# Designing a minibinder for Translation initiation inhibitor

The target is Translation initiation inhibitor: MKREIIRVEPLSNWLERFKAPTSVVTRHGDTIYVSGLPPFDPVTGEVVHAPLERQTELVLEQLKLCVETAGSSLDNMLKCNVYCTSVEQFATVNAIYARYFPKDPLARIFVCVPAWPGHFDIEIDCIAAV

The starting binder is: QRLSPSEIRILFFLRAAYLNAKEEAGGDPDKTIRIFKEKIKAYKKENGIDKNPDSLENFKNALEYFAERIPEVAAHYDPLLQ

The two are predicted to dock like this:
């Protein structure tokens, strides 16, 4: 069985403009894989220059949009990988993240990376069931 | 910015709908706006936007935010809001 590519607009269109060799969502059987994406301005598609709280909200709303477009939901997510740029960010990110997963939280790793080319502070990817 | 999660979600809809309208219109500006308005009407109906004052306010704020950043949309703000 081949992986299926699921487009999620406007995110898929924005990735094509950046010529990234990345699909926003792939599906194989009943499993959905969602790329980590930068916090995009939802109107312009540019990576935001915004406080961490706003970046985290955008990334989580993008994640929600992706899983819902693929026929899943936040409640059917299985695993998240959270990447940020500093340990000092953990408390803020966790507080916002918990609003989206208030009960029976997912399997998760939360790690720091030095940077992305776009100069933002957070990405989240996930695996979900359909 | 003062955008709530609900307003952010509406903005993602608006951007996708505008992108799709432009593609369907073959780039024709007037046809783009007509198709965009149709997509907005369908969204509002499907999501009961006009039936709840908070939902209507969220939609209005999102459309205003969107229009401020896209001149072609700003020119048609009032018809798009209705």
């Amino acid at each position: 069985m081949k992986r299926e590519i699921i487009r999620v607009e406007p995110l898929s269109n924005w990735l094509e403009r950046f010529k990234a060799p990345t699909s926003v969502v792939t599906r194989h059987g009943d499993t959905i894989y969602v790329s980590g994406l930068p916090p995009f301005d939802p109107v312009t598609g540019e990576v935001v220059h915004a406080p961490l709280e706003r970046q985290t909200e955008l990334v989580l709303e993008q994640l929600k949009l992706c899983v819902e477009t693929a026929g899943s939901s936040l409640d059917n997510m299985l695993k998240c990988n959270v990447y940020c740029t500093s340990v000092e960010q953990f408390a803020t990110v966790n507080a916002i993240y918990a609003r989206y997963f208030p009960k029976d939280p997912l399997a998760r790793i939360f790690v720091c990376v030095p940077a992305w080319p776009g100069h933002f502070d957070i990405e989240i990817d996930c695996i979900a069931a359909v | 910015q003062r955008l709530s999660p609900s307003e952010i979600r509406i903005l993602f809809f608006l951007r996708a709908a505008y992108l799709n309208a432009k593609e369907e219109a073959g780039g024709d500006p007037d046809k783009t706006i007509r198709i965009f308005k149709e997509k907005i009407k369908a969204y509002k109906k499907e999501n009961g936007i006009d039936k709840n004052p908070d939902s209507l306010e969220n939609f209005k704020n999102a459309l205003e935010y969107f229009a401020e950043r896209i001149p072609e949309v700003a020119a048609h703000y009032d018809p798009l809001l209705q």

All structures and changes in binding described here are computed, not measured, and reflect how a structure prediction model rates each variant's interface.

## The first helix and the contacts around it

What does R9K+A16N do to the binder's first helix? R9 lies against target L65 and forms a salt bridge with target E68, close to the like-charged K64, while A16 rests on target E9.

The modelled interface deteriorates, so the starting design remains the current lead. The model cannot place the variant reliably. Lysine may pair less well with target E68, or asparagine may crowd target E9, but this step cannot separate the two.

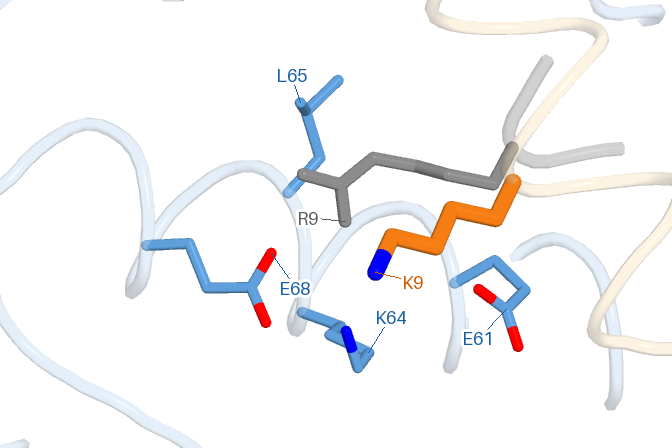
R9K is shown near target E61, K64, L65 and E68, with the old side chain in gray, the new one in orange and target residues in blue. Dashes in these pictures mark polar contacts in a single prediction; the text goes by what most predictions agree on, which may be fewer bonds.

What happens when R15E reverses a charge on the same helix? Binder R15 touches target P10 and V43, hydrogen bonds to the V43 backbone and sits near the positive target R17.

By the model, this variant is less likely to bind, and it is dropped. No dependable arrangement of the complex emerges. Although glutamate might attract target R17, its side chain cannot donate a hydrogen bond to a backbone carbonyl, which may matter more.

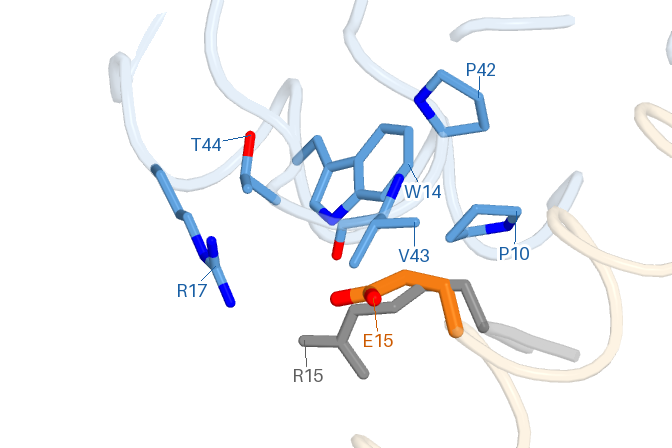
R15E is shown with target P10, W14, R17, P42 and V43.

How does L3W fare in the binder's opening loop, where L3 leans on target R54?

The modelled interface gets worse, and leucine stays. The variant's position is too uncertain to assign contacts, but tryptophan's rigid double ring may be too bulky for the space beside target R54.

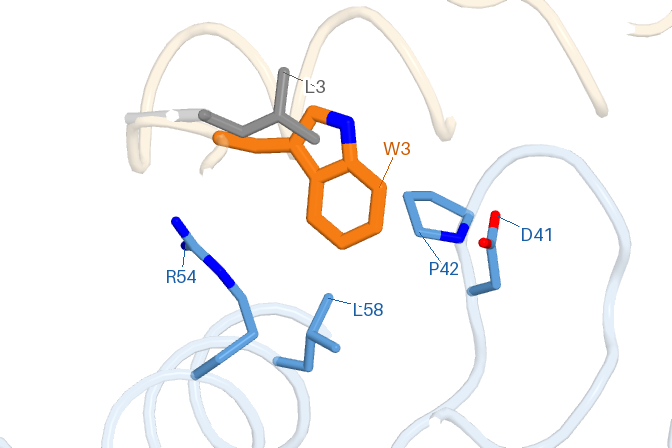
L3W appears beside target D41, P42, R54 and L58.

What follows from F66L in the third helix? Binder F66 sits against target V43, as do binder Y65, R69 and I70.

Binding becomes less likely by the model, so the substitution is set aside. There is no trustworthy structure to inspect. Leucine keeps the position hydrophobic but changes its shape, and the contacts do not explain the loss.

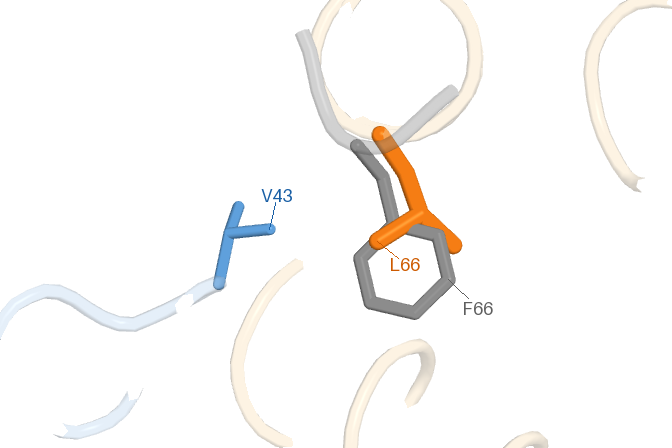
F66L is shown next to target V43.

What if R15Y+F66D changes both helices together? Both original residues touch target V43, and binder R15 also meets target P10 and hydrogen bonds to the V43 backbone.

The pair makes the modelled interface deteriorate, and neither substitution is kept. The binder has no well-defined placement. A bulky ring at position 15 or a charge beside the nonpolar target V43 could each be responsible.

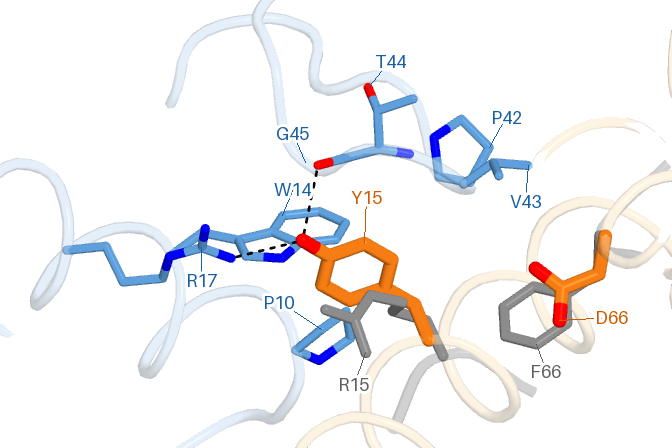
R15Y+F66D is drawn with target residues including P10, W14, R17, P42 and V43.

How does the interface respond to L19Y, farther along the first helix, where binder L19 contacts target N13?

The model finds this design less likely to bind, leaving the current lead unchanged. The new contacts cannot be read with confidence. Tyrosine's longer, stiffer side chain may fit against target N13 less easily than leucine does.

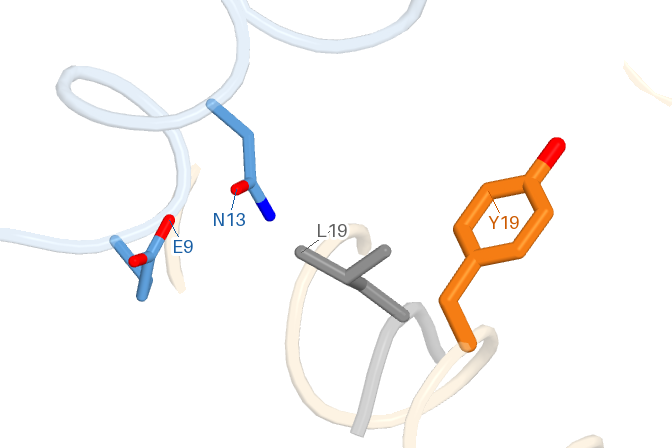
L19Y is shown with target E9 and N13.

## The surface around target P10, P42 and R54

What comes of R2E+F12L? Binder R2 has no consistent partner on the target, whereas F12 nestles among target P10, W14, P42, Q62 and L65.

The modelled interface improves, and this variant becomes the current lead. Binder L12 keeps the contacts with target P10, W14, P42 and L65 but not Q62, and E2 just grazes target R54. Leucine may fit this mostly nonpolar patch more comfortably, and glutamate offers an opposite charge to the target arginine. Either substitution, or both, could account for the gain.

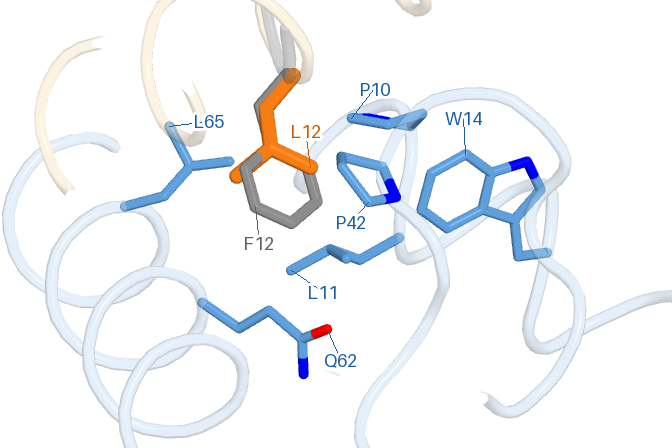
F12L is shown among target P10, L11, W14, P42, Q62 and L65.

What does an aromatic ring do in R15F? In the current lead, binder R15 lies against target P10, W14 and V43 and hydrogen bonds to the V43 backbone.

The modelled interface deteriorates sharply, and the substitution is discarded. The model finds no convincing way to seat the binder. Phenylalanine's side chain cannot make the hydrogen bond, and its ring may crowd the site.

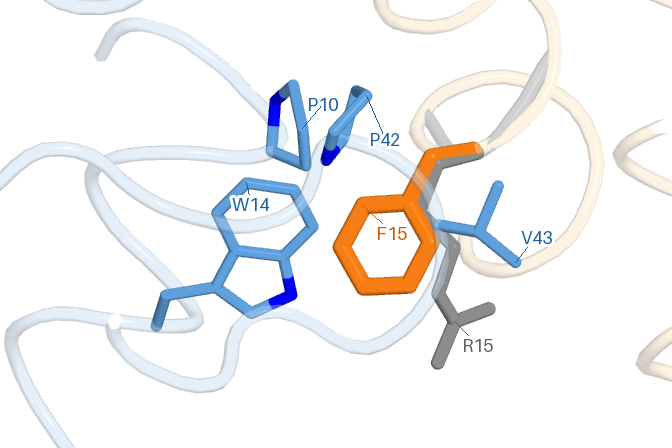
R15F, laid onto the earlier design's pose, is shown with target P10, W14, P42 and V43.

What is the effect of L3M? Binder L3 now only brushes target P42, R54 and E57.

By the model, the variant is about as likely to bind as the current lead, which keeps L3. Methionine settles against target P42 and R54. Its flexible chain probably adapts to the available space, but the closer contact brings no clear benefit.

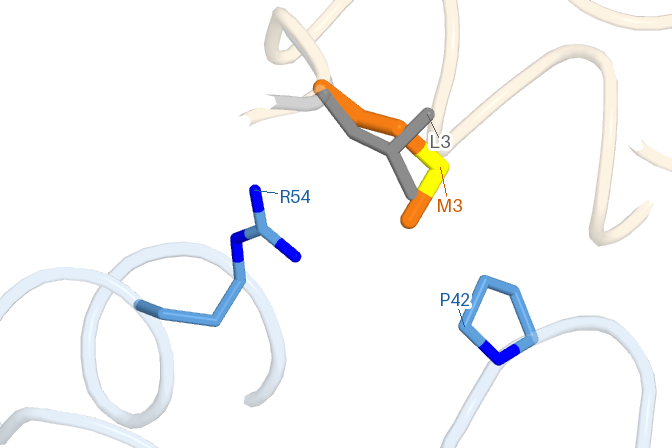
L3M appears with target P42 and R54.

How does F66I turn out, with a branched side chain replacing the binder ring that rests on target V43?

The modelled interface holds roughly steady, and F66 is retained. I66 makes no lasting target contact and binder I70 loses target V43, while binder L3 and I8 gain packing against target P42. These shifts may offset each other. They do not explain why leucine fares worse here, though that step starts from a different lead.

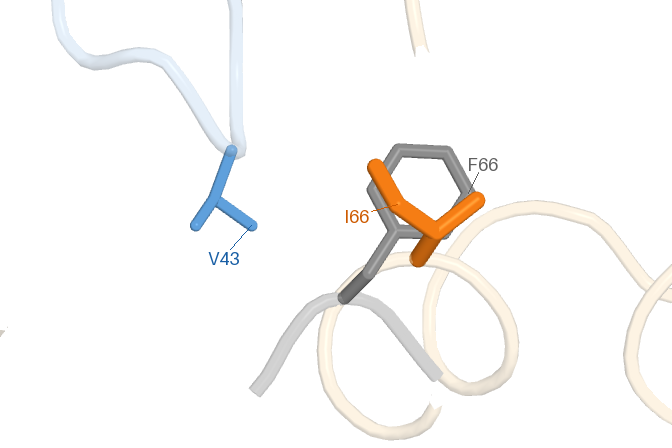
F66I is drawn beside target V43.

What happens when L11V shortens a side chain on the first helix? Binder L11 presses against target P42 and V43.

The modelled interface improves greatly, and L11V joins R2E+F12L in the current lead. V11 touches the same two target residues, while binder E2 gains packing against target R54 and binder R9 against target L65. The smaller side chain may let the whole helix seat better, which would explain why the new contacts appear away from the substitution.

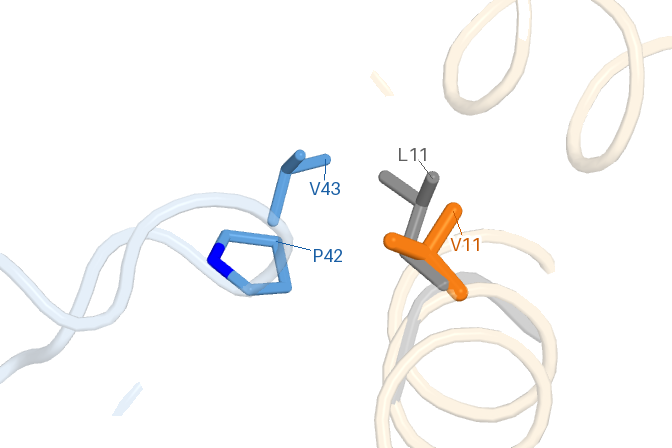
L11V is shown against target P42 and V43.

Where does L3F+L12E take the design? The backbone of binder L3 now hydrogen bonds to target R54, and L12 sits among target P10, W14, P42 and L65.

This variant is far less likely to bind, by the model, and both leucines stay. Its bound arrangement is unresolved. Burying a charged glutamate in a nonpolar patch is a plausible cause, although the ring at position 3 may contribute too.

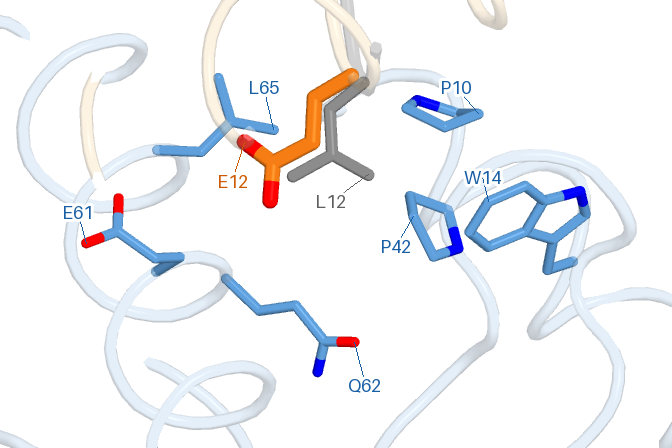
L12E, laid onto the earlier design's pose, is shown with target P10, W14, P42, E61, Q62 and L65.

What does a small polar residue do in R15S? Binder R15 contacts target P10, W14 and V43, hydrogen bonds to the V43 backbone and lies near target R17.

The model rates binding as more likely, so R15S is carried into the current lead. Serine still touches target P10 and W14 and hydrogen bonds to the backbone of target P42 instead, while binder L19 gains contact with target P10. Serine seems to preserve a backbone hydrogen bond with much less bulk, and may also ease repulsion from target R17.

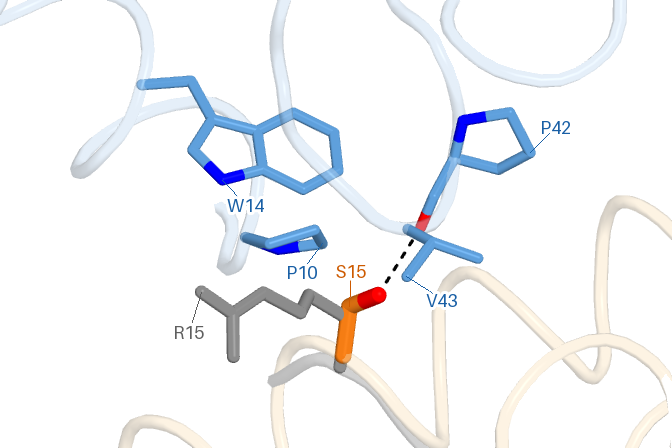
R15S appears with target P10, W14, P42 and V43.

## The flanking contacts and the middle of the first helix

What does F66Y change by adding a hydroxyl to the binder ring that touches target V43?

The modelled interface is essentially unchanged, and the current lead stands. Tyrosine meets target V43 as phenylalanine does, suggesting that the hydroxyl is tolerated but adds little.

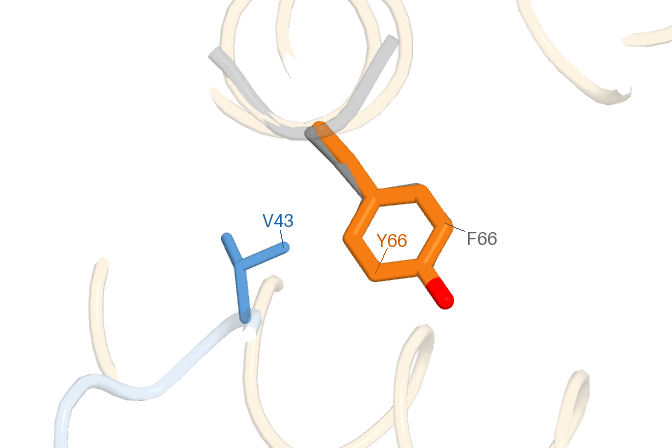
F66Y is shown alongside target V43.

How does L3P+N47H compare? Binder L3 hydrogen bonds to target R54 through its backbone, while N47, on the second helix, has no regular target contact.

By the model, binding is about as likely as before, so neither substitution is adopted. P3 keeps the hydrogen bond and also rests against target R54, binder P5 gains contact with target E57, and H47 finds no steady partner. A bond made through the backbone probably leaves some freedom in the choice of side chain.

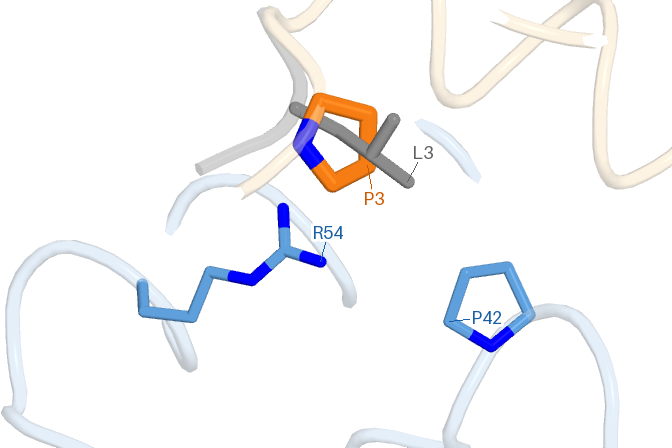
L3P is drawn with target P42 and R54.

What results from S15E? Binder S15 touches target P10 and W14 and hydrogen bonds to the backbone of target P42.

A large deterioration of the modelled interface follows, and serine stays. The model gives no reliable picture of the complex. As with R15E, a negative side chain that cannot donate a hydrogen bond probably suits neither the target's backbone carbonyls nor the nonpolar rings nearby.

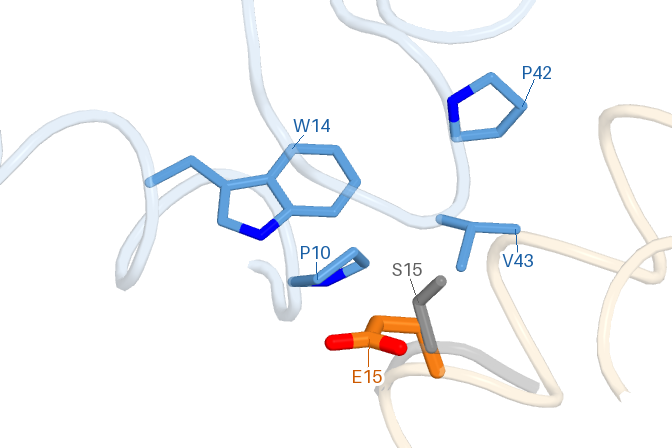
S15E is shown among target P10, W14, P42 and V43.

How does A16F play out, where the methyl group of binder A16 meets target E9 and P10?

The design is less likely to bind, by the model, and alanine is kept. F16 touches the same residues, and binder S15 gains a hydrogen bond to the backbone of target V43. However, binder E2 loses its salt bridge with target R54, L12 loses target L65, and S15 loses target P10. The larger ring appears to nudge the helix out of position.

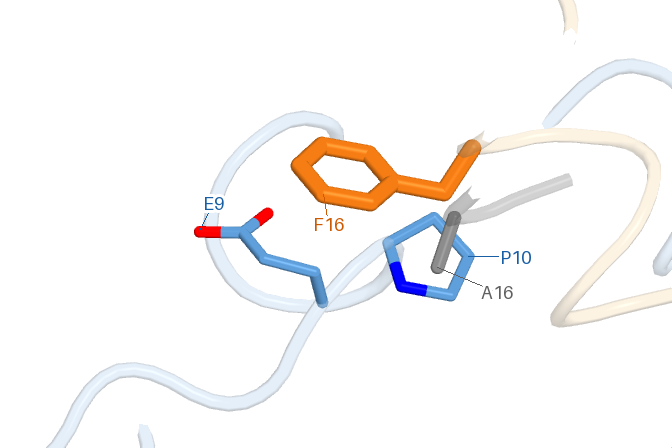
A16F appears beside target E9 and P10.

## The whole interface

The best design overall carries R2E+L11V+F12L+R15S: QELSPSEIRIVLFLSAAYLNAKEEAGGDPDKTIRIFKEKIKAYKKENGIDKNPDSLENFKNALEYFAERIPEVAAHYDPLLQ

By the model, it is far more likely to bind than the starting design, and its interface is predicted with confidence.

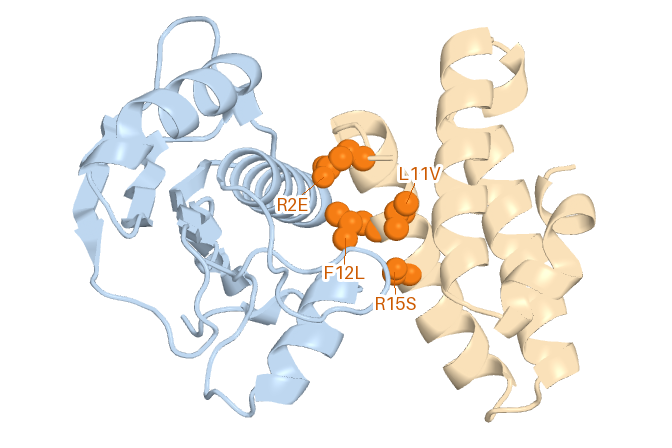
The whole final complex is shown with the target in pale blue, the binder in pale orange and the side chains that differ from the start as orange spheres.

The predictions favor a binder whose first helix presents compact side chains to the target. That means valine at position 11 against target P42 and V43, and a nonpolar residue such as leucine at 12 among target P10, W14, P42 and L65, although leucine's gain is seen only together with R2E. Position 15 does best with serine, a small hydrogen bond donor, and alanine at 16 and leucine at 19 fare better than the rings tried there.

Around this core, binder I8 lies against target L58 and E61, and opposite charges pair binder E2 with target R54 and binder R9 with target E68. Binder Y65, F66, R69 and I70 gather around target V43. Position 66 also accepts tyrosine or isoleucine, and position 3 accepts methionine or, alongside N47H, proline.

The predictions argue against glutamate or phenylalanine at binder position 15, tryptophan at 3, phenylalanine at 16, tyrosine at 19 and, at least in the starting design, leucine at 66. Acidic residues at 12 and 66 also look unfavorable beside the target's nonpolar surfaces, though each is tested only as part of a pair.